The target is magnesium-dependent phosphatase 1-like isoform X1 from Planococcus citri.

Target sequence: MSYNEKLIVFDLDYTLWPLHVDECATPFSTNQQNRAVMDNFGRVCYLYSDTLKILSFLKKKNYTIAIASRAENICGSYQLLQLFGIADYFRYKEIYPGSKVQHFTVLRAKSNVDYKDIIFFDNDGRNIRDVQKLGVNCVLLTEEISFKFILSILNPKKKK

Starting minibinder sequence: QKEGRMSEERFERAIEFMKRSLSPEELLEAMGSMLRYFKNTGQRELYERLRREKEEYKRRVARR

The two are predicted to dock like this:
Amino acid sequence: MSYNEKLIVFDLDYTLWPLHVDECATPFSTNQQNRAVMDNFGRVCYLYSDTLKILSFLKKKNYTIAIASRAENICGSYQLLQLFGIADYFRYKEIYPGSKVQHFTVLRAKSNVDYKDIIFFDNDGRNIRDVQKLGVNCVLLTEEISFKFILSILNPKKKK
Amino acid sequence: QKEGRMSEERFERAIEFMKRSLSPEELLEAMGSMLRYFKNTGQRELYERLRREKEEYKRRVARR
């Protein structure tokens, strides 16, 4: 079947998980008994409750999914994605400090998807302000991401 | 200006850890992100070291 031509881009910290990777003690690991993901001091790391459901749904619907993150702890970010078992959902991973304008310049080049066909979820208004100037469809998250919210963005309701 | 720059010791530990922890594809992607970071922050020596490491790793993976 055909591909969905849109690119769905997520921030990481406080978008897909309630933590800042740069504030964690790396390396991360899993507890063998309960499979909990932990930082090097034993603090448990979680995904938001709907993160996996959202990613699974987008993949099933043939959306291309990407990451745009400003985390300095690049290694830790990649490790968390792998330990949470979500790394393979993302076709493109742009994880490094700096303005996200650069992240999206790279994402457009790699994906060949025009900015007007990119949807970007981020909890930081500065990132939204900068990236929307490119013509990206930006969505500012003011609360924990939920499956219902994502559906409302991707399938706007029909107006009477 | 030097805030957020990676020390050579921290770099070596991070690379070794990633080689043990990430799949070949994820390692190559993480190296790409780190190269962009070093370029953006003017860390030329680490950029060149990592660029060489990435190319060597790609050749090893290609032989398999």
């Amino acid at each position: 079947m055909s591909y969905n031509e849109k690119l769905i881009v997520f921030d990481l910290d406080y978008t897909l998980w309630p933590l800042h990777v740069d504030e964690c003690a790396t390396p991360f690991s899993t507890n063998q008994q309960n499979r909990a993901v932990m930082d090097n001091f034993g603090r448990v790391c979680y995904l938001y409750s709907d993160t996996l459901k959202i990613l699974s749904f987008l993949k099933k619907k043939n959306y291309t999914i990407a990451i745009a993150s400003r985390a300095e702890n690049i290694c830790g970010s990649y490790q968390l994605l792998q330990l949470f078992g979500i790394a393979d959902y993302f076709r493109y991973k742009e994880i490094y400090p700096g303005s996200k304008v650069q992240h999206f310049t790279v994402l457009r080049a790699k994906s060949n998807v025009d900015y007007k066909d990119i949807i970007f979820f981020d909890n930081d208004g500065r990132n939204i302000r900068d990236v929307q100037k490119l013509g990206v469809n930006c969505v500012l998250l003011t609360e924990e991401i939920s499956f219902k919210f994502i559906l409302s963005i991707l399938n706007p309701k029909k107006k009477k | 200006q030097k805030e957020g720059r990676m020390s050579e010791e921290r770099f070596e530990r991070a690379i070794e850890f990633m080689k043990r922890s990430l799949s070949p594809e994820e390692l190559l992607e993480a190296m790409g992100s780190m190269l962009r970071y070093f370029k953006n922050t003017g860390q030329r020596e680490l950029y060149e070291r990592l660029r060489r490491e990435k190319e060597e790793y790609k050749r090893r993976v290609a032989r398999r």

All structures and binding effects here are computed rather than measured, and they may be mistaken.

The first step makes the edit Ser33→Asp in helix 2 of the starting binder, our initial template. The serine rests against the target's Tyr78 and hydrogen-bonds to it. The predicted interaction with the target suffers, and the template is kept. The variant has no reliably modelled pose, so contacts cannot explain the loss.

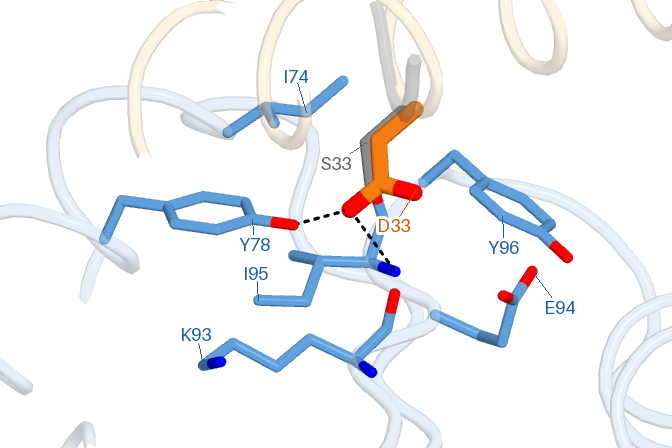
Ser33→Asp, with the old side chain in gray, the new in orange, and target residues, including Tyr78 and Glu94, in blue. Throughout, dashed lines are the polar contacts of just the one model drawn; the discussion ignores those that don't recur across predictions.

Asn40→Phe replaces a helix 2 residue that hydrogen-bonds to the target's Gln102. With this edit in place, the binder is predicted to far outperform the template, and it becomes the new template. The ring lies against target Tyr96, Gln102 and Val106, probably burying nonpolar surface that asparagine leaves exposed. Elsewhere, binder Glu26 now touches target Ala87, and binder Ser33 hydrogen-bonds to the backbone of target Lys93.

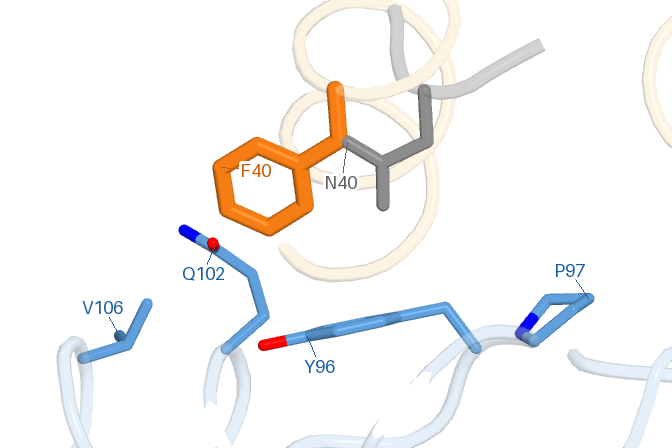
Asn40→Phe beside target Tyr96, Gln102 and Val106.

Arg36→Ala shortens a helix 2 side chain that forms a salt bridge with target Glu94 and lies along Tyr96 and Val106, near the like-charged Lys110. The variant's predicted binding falls far below the template's. No dependable pose emerges, but a methyl group could hardly replace either the charge pairing or the packing.

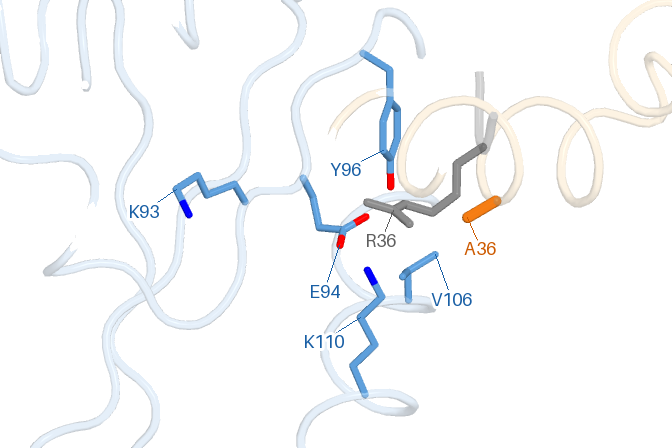
Arg36→Ala with target Glu94, Tyr96, Val106 and Lys110.

Glu3→Leu alters a loop residue near the binder's N-terminus that has no lasting contact with the target. The expected result is no real difference in affinity, and the edit is not kept. Leucine reaches target Pro97, but a contact made from a presumably mobile tail may be worth little.

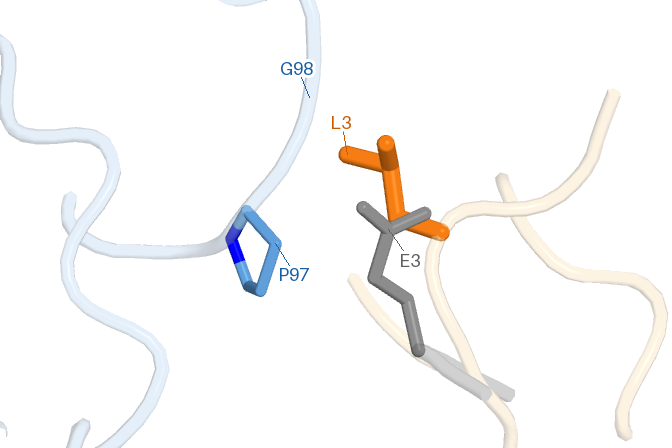
Glu3→Leu near target Pro97 and Gly98, with the old binder laid onto the new pose.

Arg36→Asp reverses the charge of the residue paired with target Glu94. The modelled interaction suffers greatly. Aspartate forms a salt bridge with target Lys110 but brings negative charge close to Glu94, and binder Phe40 loses contact with target Tyr96. The new ion pair apparently cannot repay these costs.

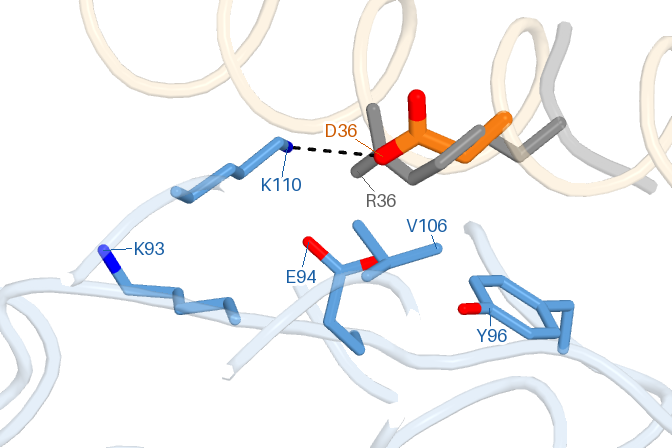
Arg36→Asp with target Glu94, Tyr96 and Lys110.

The next step is Met18→Ile + Ala30→Tyr + Phe40→Ser. In the template, Met18 of helix 1 touches target Cys75, Ala30 of helix 2 sits against target Tyr78, and Phe40 covers target Tyr96, Gln102 and Val106. With these edits, the binder is predicted to underperform the template by a wide margin. Its placement is uncertain. Losing the phenylalanine ring and crowding Tyr78 are both plausible causes, but no single edit can be blamed.

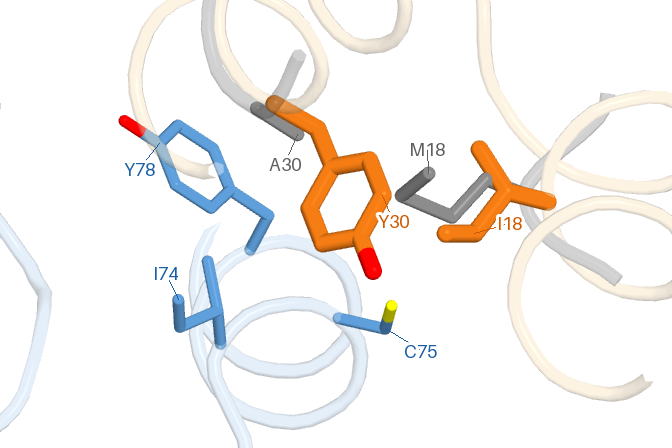
Ala30→Tyr + Met18→Ile near target Ile74, Cys75 and Tyr78, with the variant laid onto the earlier design's pose.

Ser33→Met removes a hydroxyl that now hydrogen-bonds to target Tyr78 and the target backbone at Lys93 and Ile95. The variant's computed binding is far weaker than the template's. Methionine touches target Ile74, Tyr78, Glu94, Ile95 and Tyr96, yet makes none of those bonds. Binder Ser21 and Leu22 also lose contact with target Gln79, suggesting that the added bulk shifts the binder.

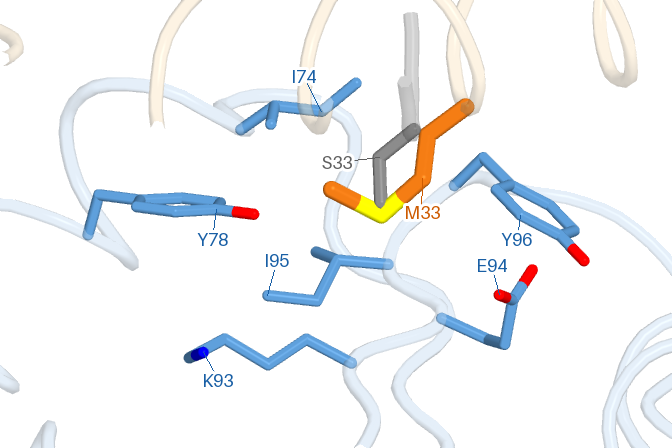
Ser33→Met among target Ile74, Tyr78 and Lys93 through Tyr96.

Ser33→Ile puts a branched hydrocarbon in place of the same hydrogen-bonding serine. The prediction is a large loss of affinity. No trustworthy pose is found, though the result fits a snug site that prefers a small polar group.

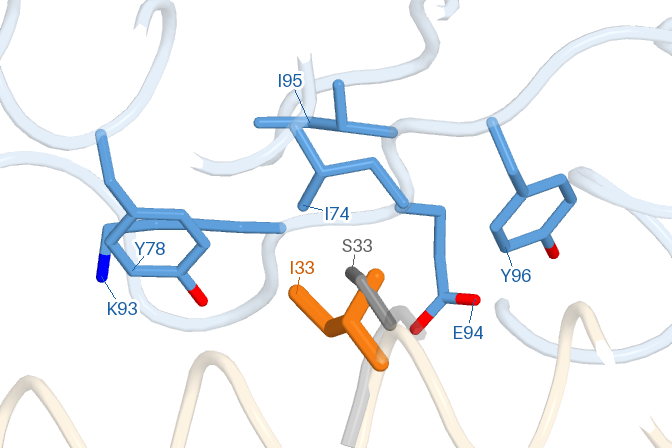
Ser33→Ile with target Tyr78, Lys93 and Ile95.

Leu22→Gln changes the loop between helices 1 and 2, where leucine leans on target Tyr78 and Gln79. The predicted interaction suffers. Glutamine only grazes those residues and Gln82, while hydrogen bonds from binder Ser23 to target Gln82 and from binder Ser33 to target Ile95 disappear. Leucine's nonpolar packing probably helps seat the loop and its neighbors.

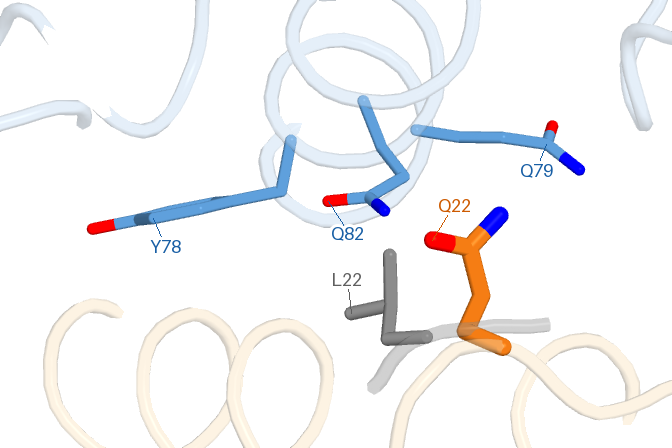
Leu22→Gln beside target Tyr78, Gln79 and Gln82.

Arg36→Glu substitutes a longer acid than aspartate for the arginine that spans target Glu94, Tyr96 and Val106. With it in place, the binder is expected to fall far short of the template. Glutamate still touches Tyr96 and Val106, but the salt bridge is gone, along with some contacts elsewhere. Alanine, aspartate and glutamate all lack a positive charge to pair with Glu94, which is the likeliest common cause.

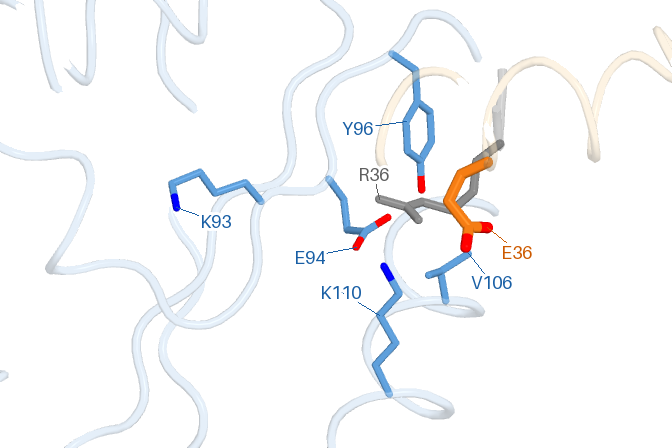
Arg36→Glu with target Glu94, Tyr96 and Val106.

Glu26→Tyr edits the early part of helix 2, where glutamate touches target Ala87 and pairs with Lys93 but lies near the acidic Asp88. The variant's predicted binding surpasses the template's, and the edit is carried forward. Tyrosine fits against target Gln82, Ala87 and Asp88 and hydrogen-bonds to Asp88, while binder Glu29 settles against target Lys93. Trading repulsion for a hydrogen bond and broader packing seems to outweigh the lost salt bridge.

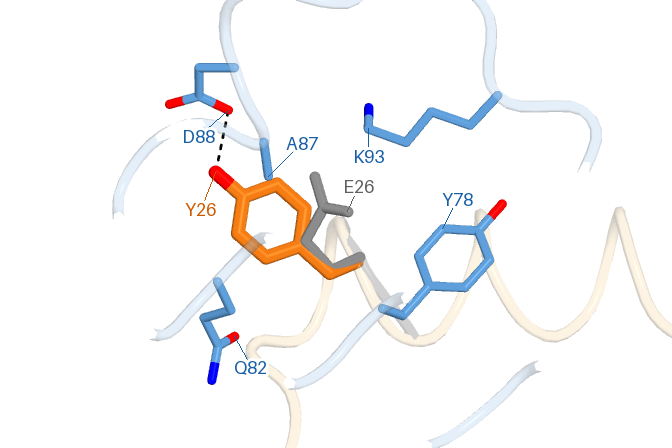
Glu26→Tyr with target Gln82, Ala87, Asp88 and Lys93.

Glu25→Asn neutralizes the adjacent binder residue, which also lies near target Asp88. Affinity is expected to be about the same, so the template stands. Asparagine makes no persistent contact, and the repulsion it removes is perhaps already screened by water.

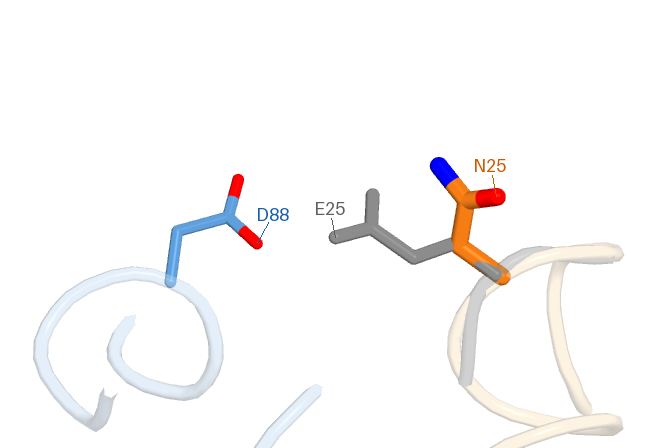
Glu25→Asn near target Asp88.

Glu3→Pro + Ser21→His + Ser33→Asp changes three regions together. Glu3 has no stable partner. Ser21, in helix 1, touches target Gln79 and makes a backbone hydrogen bond with Gln82, while Ser33 bonds to target Tyr78 and the backbone of Lys93 and Ile95. The predicted interaction benefits, and all three edits enter the template.

Pro3 merely brushes target Glu72. His21 keeps the serine's contacts and adds target Pro27. Asp33 retains the bonds to Tyr78 and Ile95 and nestles against target Glu94 through Tyr96, despite sharing Glu94's charge. Binder Phe17 also gains target Thr26 and Gly76, and binder Ser23 gains a hydrogen bond to Gln82. Since Ser33→Asp alone is unfavorable in the starting design, either its companions compensate for it or the intervening edits help accommodate it. The gain cannot be assigned to any one edit.

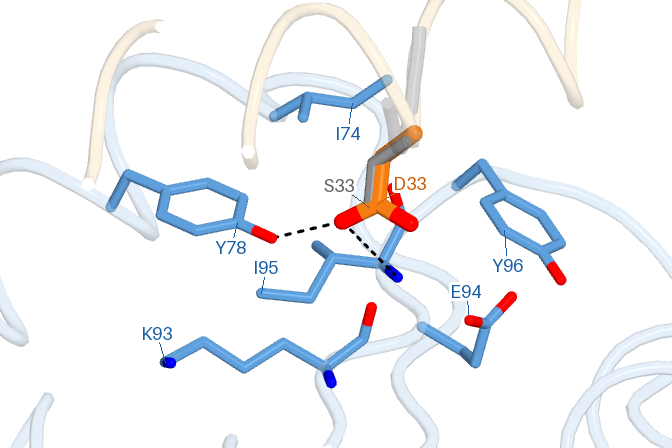
Ser33→Asp among target Tyr78, Glu94, Ile95 and Tyr96.

Ala14→Ser adds a hydroxyl to a helix 1 residue that only just reaches target Cys75. With this edit, the binder is predicted to match the template, which is retained. Serine's contact is equally marginal, probably explaining the indifference. Binder Arg10 gains a hydrogen bond to the backbone of target Glu72, while binder Arg36 loses contact with target Tyr96.

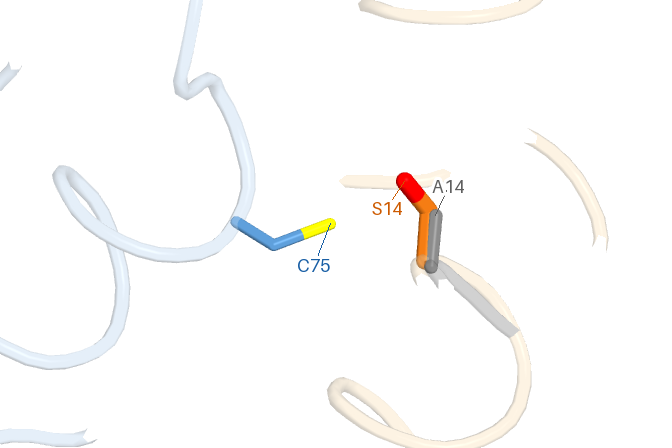
Ala14→Ser near target Cys75.

Glu55→Ala lies in helix 3, at a position with no sustained target contact. The variant's computed binding parallels the template's, and the edit is set aside. Alanine finds no partner either, as expected away from the interface.

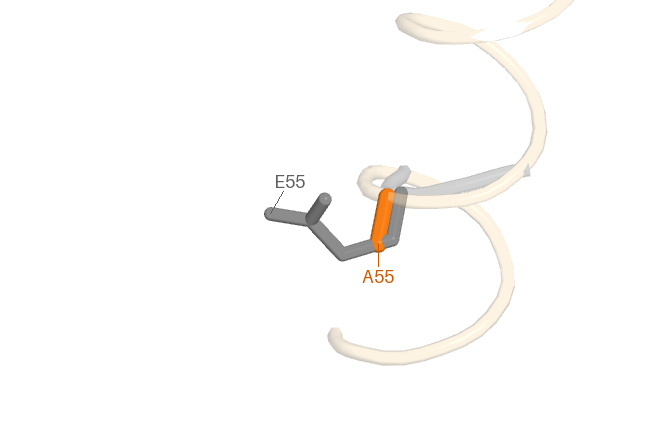
Glu55→Ala, with no target residue close enough to be drawn.

Glu29→Tyr replaces a helix 2 residue that rests on target Tyr78 and forms a salt bridge with Lys93. The prediction is a loss of affinity. Tyrosine touches both residues but cannot pair charges with the lysine. Unlike the same substitution at binder position 26, this one relieves no evident repulsion, which may explain the difference.

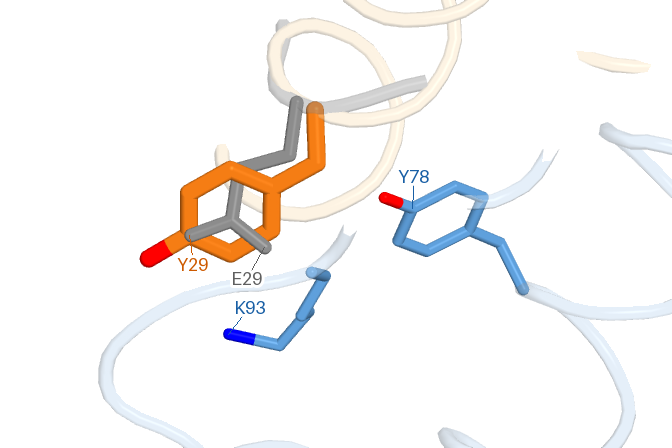
Glu29→Tyr beside target Tyr78 and Lys93.

His21→Trp + Tyr26→Asn + Met34→Trp spans helices 1 and 2. Binder His21 meets target Pro27, Gln79 and Gln82; Tyr26 meets target Gln82, Ala87 and Asp88; and Met34 meets target Ile74. The modelled interaction suffers, leaving the template unchanged. Trp21 preserves the histidine's contacts and Trp34 adds target Cys75, but Asn26 offers only a hydrogen bond to Gln82, and binder Phe17 loses target Gly76. Removing the tyrosine is a plausible cause, though the tryptophans may contribute.

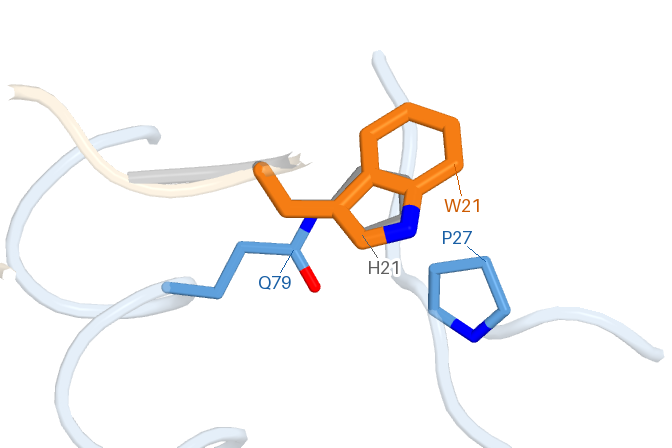
His21→Trp beside target Pro27 and Gln79.

The best design overall carries Glu3→Pro + Ser21→His + Glu26→Tyr + Ser33→Asp + Asn40→Phe. Its interface is modelled with confidence, and it is predicted to bind far better than the starting design.

Final sequence: QKPGRMSEERFERAIEFMKRHLSPEYLLEAMGDMLRYFKFTGQRELYERLRREKEEYKRRVARR

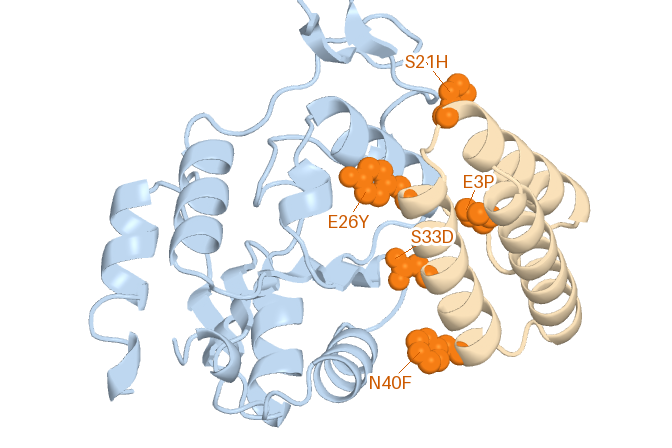
The whole final complex, with the target in pale blue, the binder in pale orange, and side chains that differ from the start as orange spheres.

The predictions favor a binder whose helix 2 carries the interface with aromatic packing and charge pairs. Phenylalanine at position 40 covers target Tyr96, Gln102 and Val106, and tyrosine at 26 engages target Gln82, Ala87 and Asp88. Between them, arginine at 36 pairs with target Glu94, and glutamate at 29 with target Lys93. Position 33 appears to need a small hydrogen-bonding side chain facing target Tyr78 and the nearby backbone: serine serves, while aspartate is supported only in combination with other edits. Leucine is preferred over glutamine at loop position 22. Binder Phe17, Met18 and His21 extend the interface over target Pro27, Cys75 and Gln79, although their separate contributions are untested.

The predictions argue against removing or reversing the charge at 36, trading the salt bridge at 29 for a ring, or placing a bulky nonpolar residue at 33, even one that touches more of the target. The single edits tried at binder positions 3, 14, 25 and 55 make little predicted difference.